Engineer: The target is D-aminoacyl-tRNA deacylase from Actinomycetes: MKAVLSRVTSASVTVDGEVVGAIDCPDTCGLLALVGVEAEDGADNLDTMIRKIAELRILPGEVSVADVAAPVLLISQFTLLAHTARGRRPSYSHAAPAHLAEPVIDALAAGLRNRGITVETGRFGAMMEVSSVNSGPFTVLVDC

The starting minibinder is: GSDDADLEPLMILSFEDKGEKLSLKISASEKKPYFKIELKDKKGVIGEIKISKEDIEKGNKDDLAKKAEAMQKKHNISEDALIPLLLLQ

Folding the sequences together gives this model.
């Protein structure tokens, strides 16, 4: 499972001209998380990503999302994976990419929310426009 | 290859960098062996990158990294602002 975590003061996602998720966090900052679900990802990969997003001390003052109850905007990038496979097939099975990736993204959001973290999401599988005001900038790659 | 006529938008990343509003438009087509990445400002498209789908699938990001660095330097973009392109995997 891979993610790009960007420190932001605000971020939003628009689909077909409609804002479907947004965070506004000028005081604590927050995270824009662009997440790629891989075919071999399981519960251990998911648990590790939940912990990394919640606990990495990348917010101002070297604190984590969990330390200051900062919000997360969680965006799936599965559409890009669908175009990397040979022909029309993504890295997942032809029938299963959405069925495999979407539950994992939903479980990631649920895991963060179970820790008391505010999580906003995009629209899985849609063409998304993701807008952000970066803090720093400060960006971390996570590969788990 | 042929022209970019069949490209579909996959994602747009809009951000502010050094007081400038910028966007990266990522597009692809089933018929093309590459992703296209367009850098836009208020005036329109100011740069583009084409990246091999095969290289991305194999985890070879060397060409993307070089092209992203060149785009960053040419347009005076903060180093971290283009890191999201590394999600092409």

Analyst: All structures and outcomes here are computed predictions, and none is confirmed by experiment.

Engineer: What happens with valine in place of the binder's Leu13?

Analyst: Leu13, on the first strand, rests against the target's Val130. The change is predicted to be strongly deleterious, so the starting design remains the baseline. Valine hardly reaches Val130, which suggests that this hydrophobic contact needs the length of leucine.

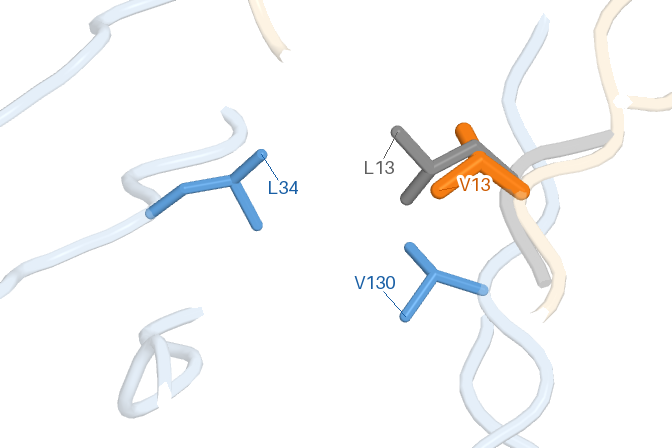
Valine in place of Leu13 near target Leu34 and Val130, with the old side chain gray, the new one orange and target residues blue. The close-ups each come from a single predicted structure, whose polar contacts are dashed; the text counts only contacts that most of the models share.

Engineer: And leucine in place of Ile26?

Analyst: Ile26, on the binder's second strand, contacts target Leu80. This variant is predicted to be neutral and is not kept. Leucine holds on to Leu80 and also reaches target Phe78, so the two similarly sized side chains seem to suit this nonpolar patch equally.

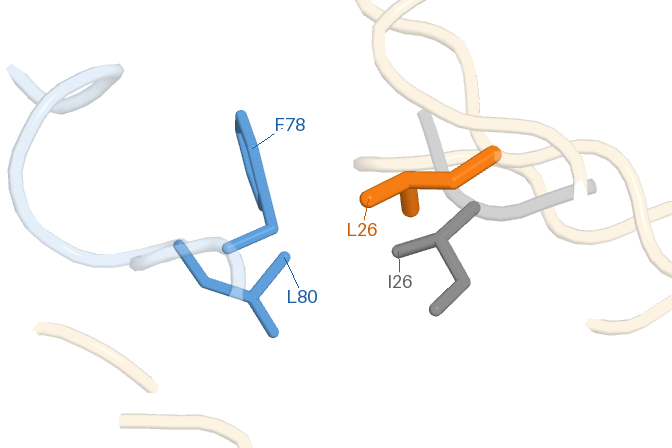
Leucine in place of Ile26, with target Phe78 and Leu80.

Engineer: What about glutamine in place of Met11, together with serine in place of Ala28?

Analyst: Met11, on the first strand, grazes target Ile75, Ser76, Gln77, Met127 and Met128, while Ala28, on the second, meets target His83. The pair is predicted to be deleterious and is dropped. Gln11 makes only faint contacts and Ser28 no steady ones. Binder Pro9 also leaves Met127, and binder Ile12 loses its backbone hydrogen bond to Met128. Added polarity may loosen this end of the strand, though neither change can be blamed alone.

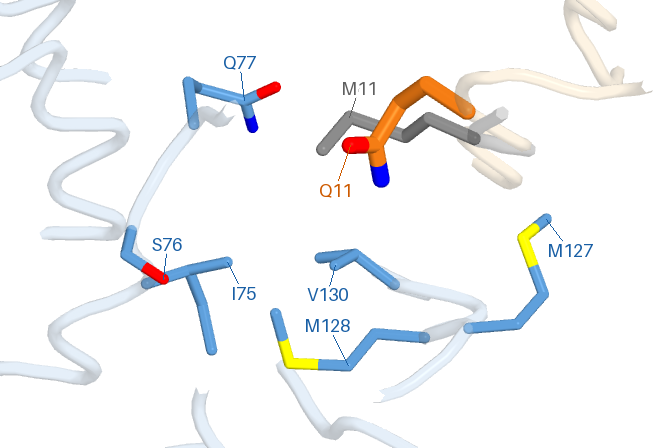
Glutamine in place of Met11, with target residues including Gln77, Met127 and Met128.

Engineer: How does phenylalanine in place of Ser14 fare?

Analyst: Ser14, on the first strand, hydrogen bonds to target Glu129, touches Ser131 and pairs its backbone with Val130 and Ser132. The prediction is strongly deleterious, so serine stays. Phenylalanine preserves the backbone pairing and lies against Glu129 and Ser131, but the bond to Glu129 is gone. A bulky nonpolar ring is probably a poor match for these polar neighbors.

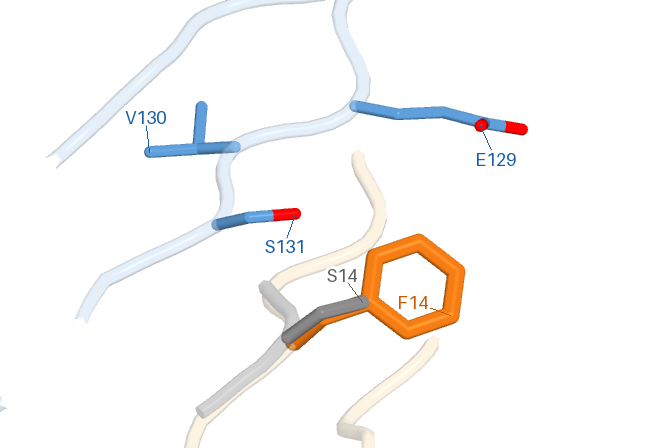
Phenylalanine in place of Ser14, with target Glu129, Val130 and Ser131.

Engineer: Suppose the binder has isoleucine in place of both Leu13 and Leu86?

Analyst: Leu13 sits against target Val130, and Leu86, on the third helix, has no lasting target contact. Together the changes are predicted to be deleterious, and neither is kept. Ile86 reaches target Val4, Thr139 and Leu141, but binder Ile83 loses Thr139 and binder Leu87 loses target Ala3. Ile13 only brushes target Leu34 and Val130. The cost could lie in either region, although position 13 echoes the valine variant.

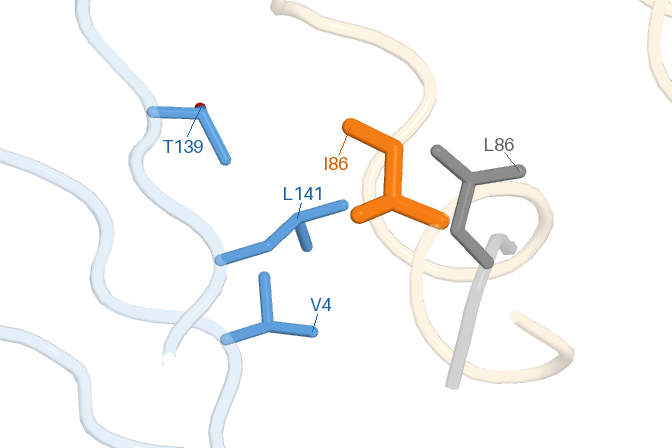
Isoleucine in place of Leu86, with target Val4, Thr139 and Leu141.

Engineer: What of tryptophan in place of both Ile12 and Lys61?

Analyst: Ile12, on the first strand, forms backbone hydrogen bonds with target Met128 and Val130 and leans on Glu129. Lys61, on the second helix, lies near the like charge of target Lys2. The variant is predicted to be strongly deleterious and is discarded. Trp12 retains the old contacts and adds target Met127, while Trp61 makes no steady contact. That does not explain the result, and the two changes cannot be separated here.

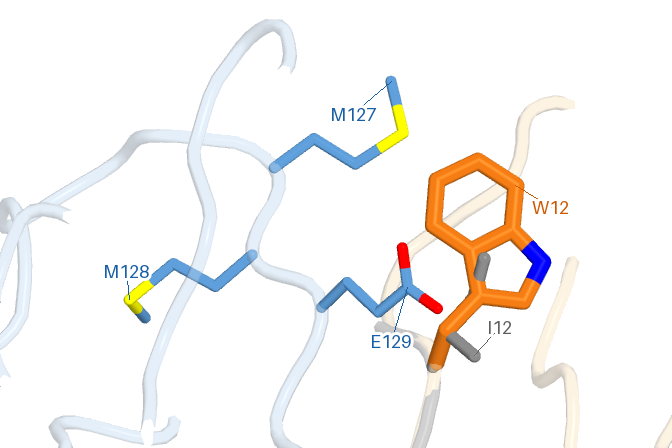
Tryptophan in place of Ile12, with target Met127, Met128 and Glu129.

Engineer: And tryptophan in place of Phe15, with glycine in place of Asp80?

Analyst: Phe15, on the first strand, lightly touches target Ser132 and Asn134. Asp80, in a binder loop, lies against target Pro137 and Thr139. This combination is predicted to be beneficial, and both changes enter the baseline. Trp15 has the same light contacts, and Gly80 only skims Thr139. Elsewhere, binder Gln89 gains target Leu81, binder Lys61 is no longer near target Lys2, and binder Ser14 loses its bond to target Glu129. A more flexible loop might let the binder settle differently, but the credit cannot be assigned to either change.

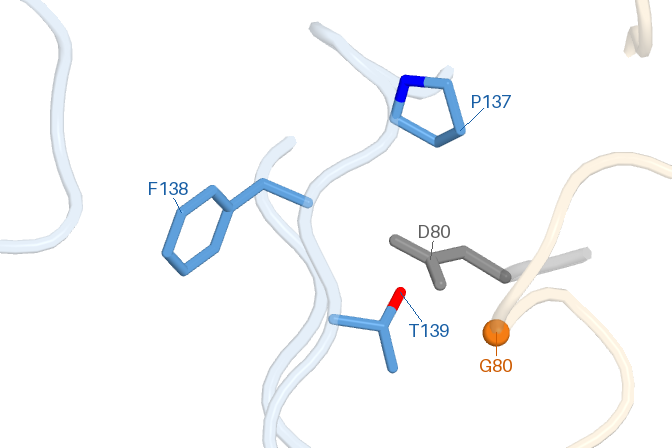
Glycine in place of Asp80, with target Pro137, Phe138 and Thr139.

Engineer: What does alanine in place of Ile26 do?

Analyst: In this baseline, Ile26 only grazes target Leu80. Alanine is predicted to be deleterious and is rejected. It has no steady target contact, although binder Leu13 gains target Leu34 and binder Ser14 regains its bond to Glu129. Since leucine is tolerated, hydrophobic bulk probably matters here, perhaps partly to support the binder's own fold.

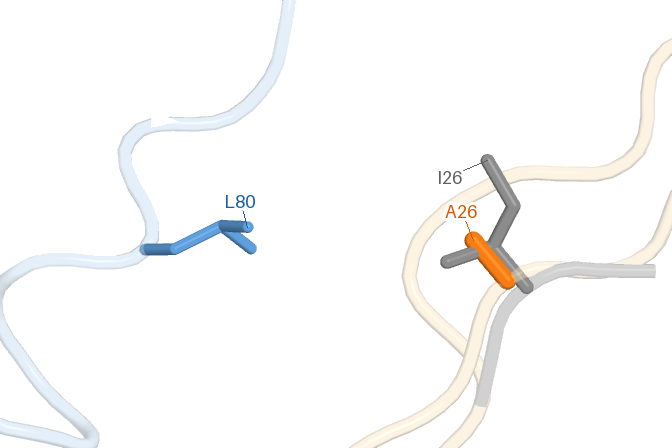
Alanine in place of Ile26, with target Leu80.

Engineer: How about isoleucine in place of Leu13, plus glutamine in place of Lys53?

Analyst: Leu13 contacts target Val130, and Lys53, on the first helix, contacts target Thr84. The predicted effect is deleterious, leaving the baseline as it is. Ile13 again only brushes target Leu34 and Val130, and Gln53 has no steady partner. Binder Glu57 gains target Tyr92, while binder Gln89 loses target Leu81. Branching next to the backbone, shared by valine and isoleucine, may fit poorly at position 13, but Gln53 could also contribute.

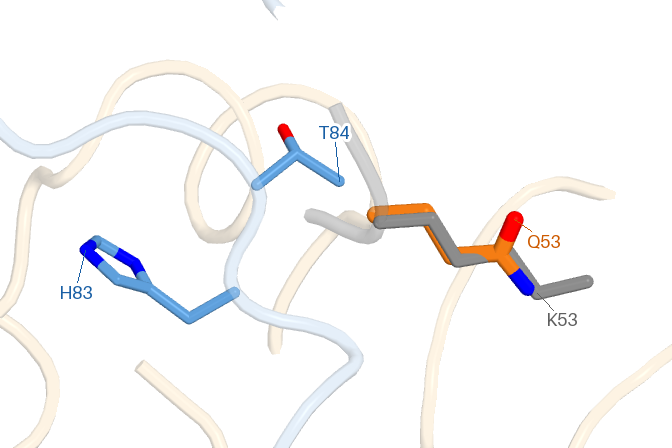
Glutamine in place of Lys53, with target His83 and Thr84.

Engineer: And lysine in place of Glu8?

Analyst: Glu8, early in the first strand, makes slight contact with target His83. Reversing the charge is predicted to be neutral, and glutamate stays. Lysine finds no lasting partner, so this position seems peripheral.

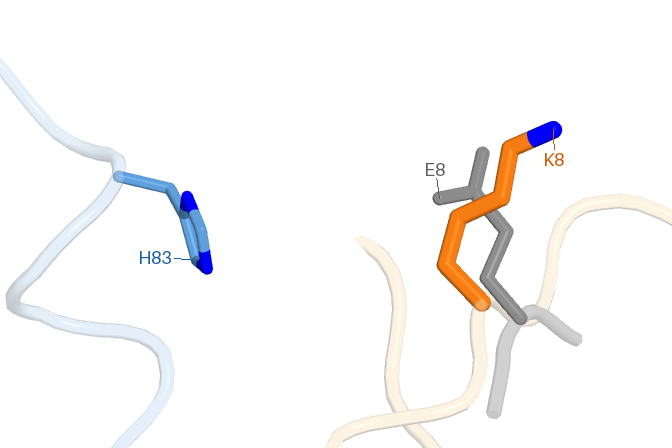
Lysine in place of Glu8, with target His83.

Engineer: What about serine in place of Ala28 by itself?

Analyst: Ala28 now only skims target His83. The prediction is neutral, and the change is not adopted. Serine has no steady contact, and binder Met11, Phe35 and Gln89 lose target Gln77, Thr84 and Leu81, respectively. This points toward Gln11 as the trouble in the earlier pair, although the baseline differs.

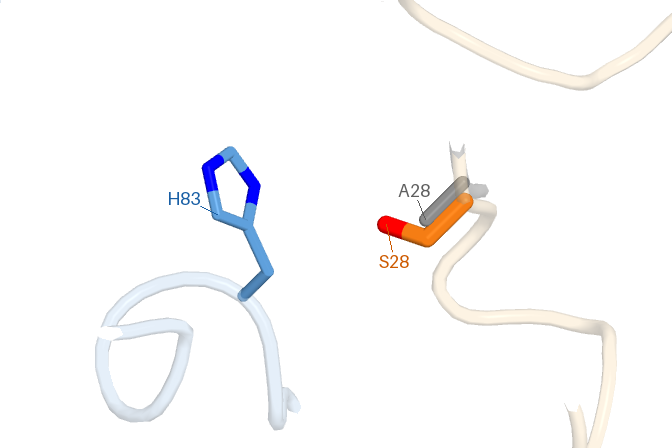
Serine in place of Ala28, with target His83.

Engineer: How does methionine in place of Leu10 compare?

Analyst: Leu10, on the first strand, nestles against target Leu80 and His83. Methionine is predicted to be neutral, so leucine remains. Of those partners it keeps only Leu80, and binder Phe35 loses target Thr84. A flexible hydrophobic chain of similar size apparently serves about as well.

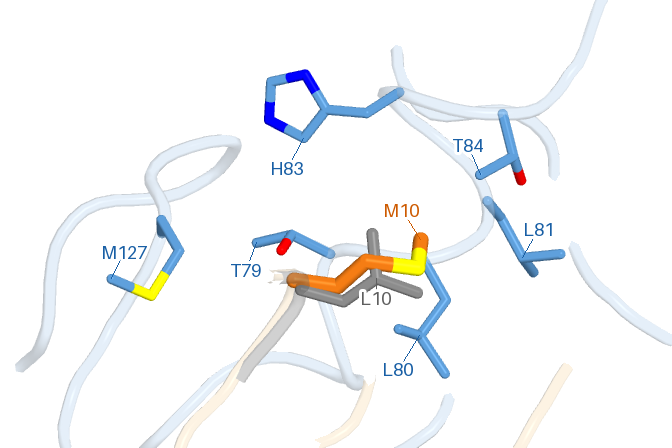
Methionine in place of Leu10, with target residues including Leu80, His83 and Thr84.

Engineer: And lysine in place of Phe35?

Analyst: Phe35, on the third strand, rests on target Thr84. This change is predicted to be neutral and is not carried forward. Lysine hydrogen bonds to Thr84 and to the backbone of target Leu80. Binder Leu13 gains target Leu34, but binder Leu10 and Met11 lose target His83 and Gln77. The new bonds may merely offset those losses and the cost of taking water from a charged group.

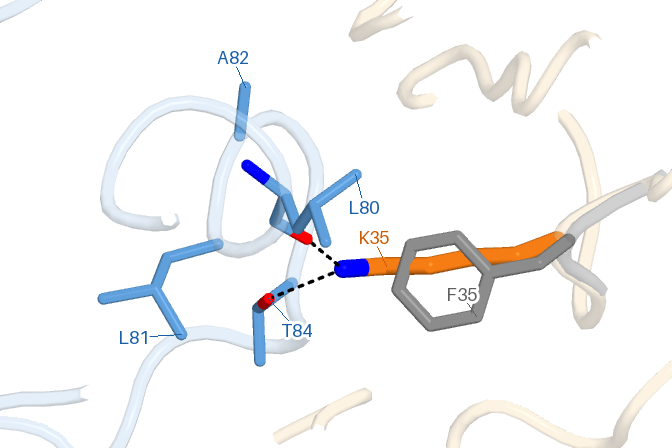
Lysine in place of Phe35, with target Leu80, Leu81, Ala82 and Thr84.

Engineer: What happens with phenylalanine in place of Ile12?

Analyst: Ile12 pairs with the backbone of target Met128 and Val130 and touches Glu129. Phenylalanine is predicted to be strongly deleterious and is dropped. Like tryptophan, it keeps those contacts and adds target Met127. Binder Ser14 trades its packing against target Ser131 for a hydrogen bond, and binder Gln89 loses target Leu81. These shifts hardly explain so large an effect, but an aromatic ring may be too bulky for the paired strands.

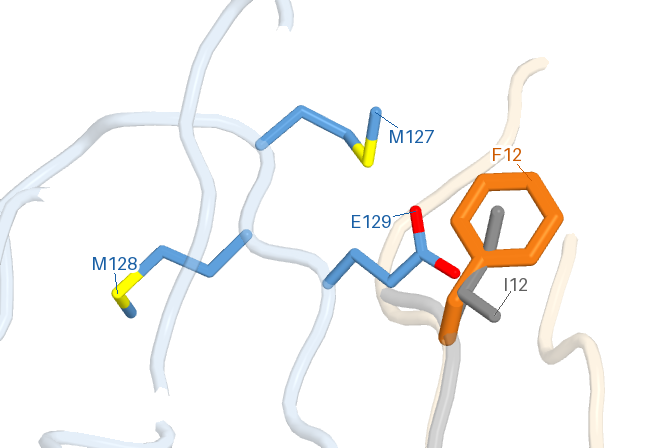
Phenylalanine in place of Ile12, with target Met127, Met128 and Glu129.

Engineer: What about leucine in place of the binder's Ile83?

Analyst: Ile83, on the third helix, contacts target Val4 and Thr139. Leucine is predicted to be beneficial and joins the baseline. It keeps both partners and adds target Val140, while binder Leu13 gains target Leu34. Its shape probably fits this largely nonpolar surface better, and leucine also generally favors helices more than isoleucine does.

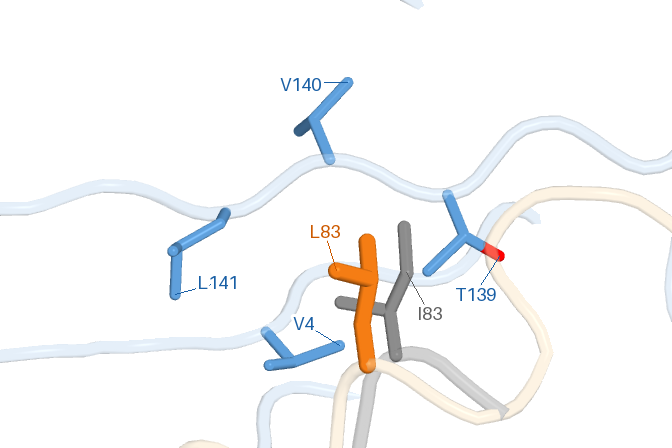
Leucine in place of Ile83, with target Val4, Thr139, Val140 and Leu141.

Engineer: And arginine in place of Asp17, with tyrosine in place of Leu83?

Analyst: Asp17, on the first strand, meets target Pro137, and Leu83 covers target Val4, Thr139 and Val140. The pair is predicted to be deleterious, so the baseline holds. Arg17 has no steady contact, Tyr83 exchanges Val140 for target Leu141, and binder Phe35 regains target Thr84. Either the lost Pro137 contact or the larger ring could be responsible.

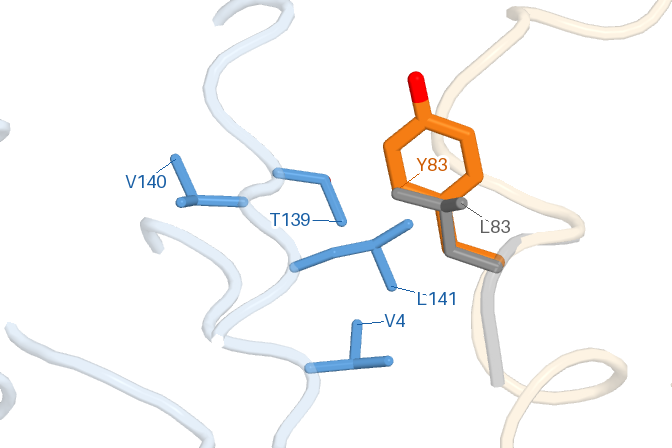
Tyrosine in place of Leu83, with target Val4, Thr139, Val140 and Leu141.

Engineer: How does valine in place of Ile12 fare?

Analyst: Ile12 still bonds to the backbone of target Met128 and Val130 and lies beside Glu129. The predicted effect is neutral, and isoleucine stays. Valine reproduces all these contacts, suggesting that a compact, strand-favoring side chain is enough.

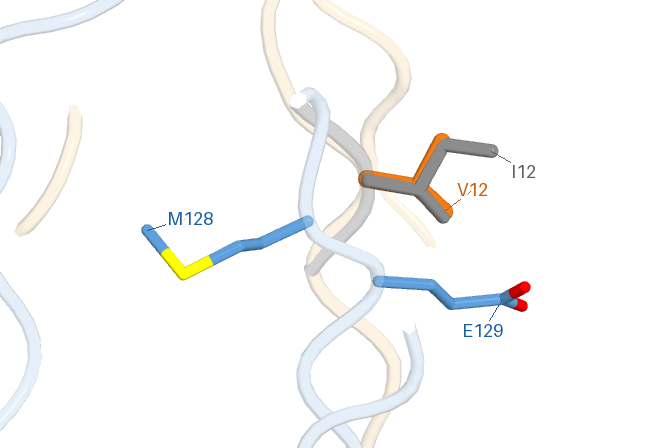
Valine in place of Ile12, with target Met128 and Glu129.

Engineer: What does isoleucine in place of Phe35 do?

Analyst: In the current baseline, Phe35 lies against target Leu81. The change is predicted to be beneficial and is carried forward. Ile35 contacts target Leu80 instead, and binder Leu10, Glu30 and Ile56 gain target Phe78, Ala85 and Leu80, respectively. A smaller hydrophobic side chain may let this target loop fit more closely, in a way that the long, charged lysine does not.

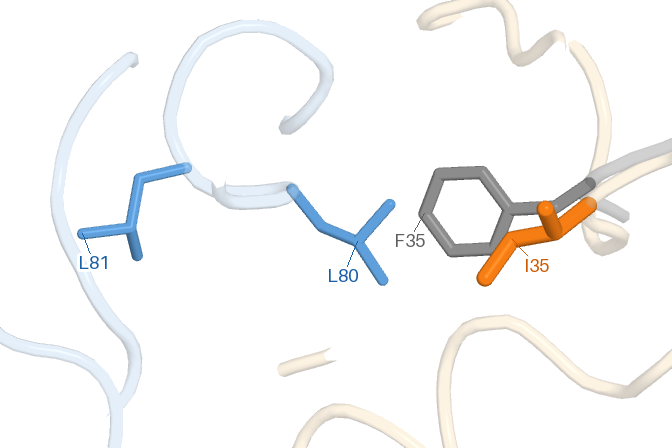
Isoleucine in place of Phe35, with target Leu80 and Leu81.

Engineer: And on this baseline, valine in place of Ile12?

Analyst: Ile12 has the same target partners, Met128, Glu129 and Val130. Valine is again predicted to be neutral and is not kept. The backbone bonds and the Glu129 contact persist, so isoleucine's extra carbon appears to add little.

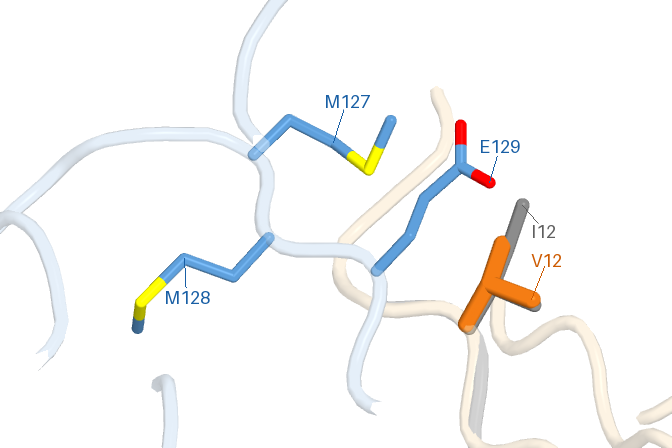
Valine in place of Ile12, with target Met127, Met128 and Glu129.

Engineer: Which design is best overall?

Analyst: The one with tryptophan in place of Phe15, isoleucine in place of Phe35, glycine in place of Asp80 and leucine in place of Ile83. It is predicted to be far better than the start, and its interface is modelled with confidence.

Its sequence is: GSDDADLEPLMILSWEDKGEKLSLKISASEKKPYIKIELKDKKGVIGEIKISKEDIEKGNKDDLAKKAEAMQKKHNISEGALLPLLLLQ

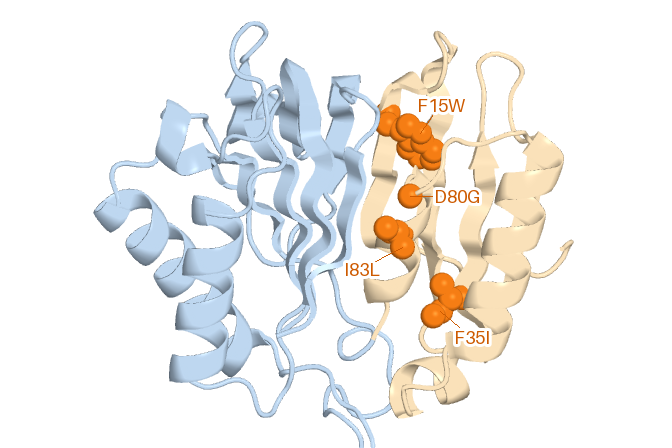
The whole final complex, with the target pale blue, the binder pale orange and the side chains that differ from the start as orange spheres.

Engineer: What does this target want from a binder?

Analyst: The predictions favor a strand that pairs with the backbone of target Met128, Val130 and Ser132, here through binder positions 12, 14 and 16. Along it, they favor isoleucine or valine at 12, leucine at 13 to reach target Leu34 and Val130, and a small polar serine at 14.

They also favor aliphatic side chains beside the target loop carrying Phe78 and Leu80: leucine or methionine at binder position 10, isoleucine or leucine at 26, and isoleucine at 35. On the binder's third helix, leucine at 83 suits target Val4, Thr139 and Val140, while binder Pro84 and Leu87 cover target Val4 and Leu34. Binder Trp15 and Gly80 are supported only as a pair.

The predictions argue against aromatic rings at binder positions 12 and 14, valine and probably isoleucine at 13, alanine at 26 and, less certainly, glutamine at 11. Extra contacts alone are no guarantee of a gain: the single changes predicted to be beneficial keep a hydrophobic side chain and adjust its shape without adding bulk.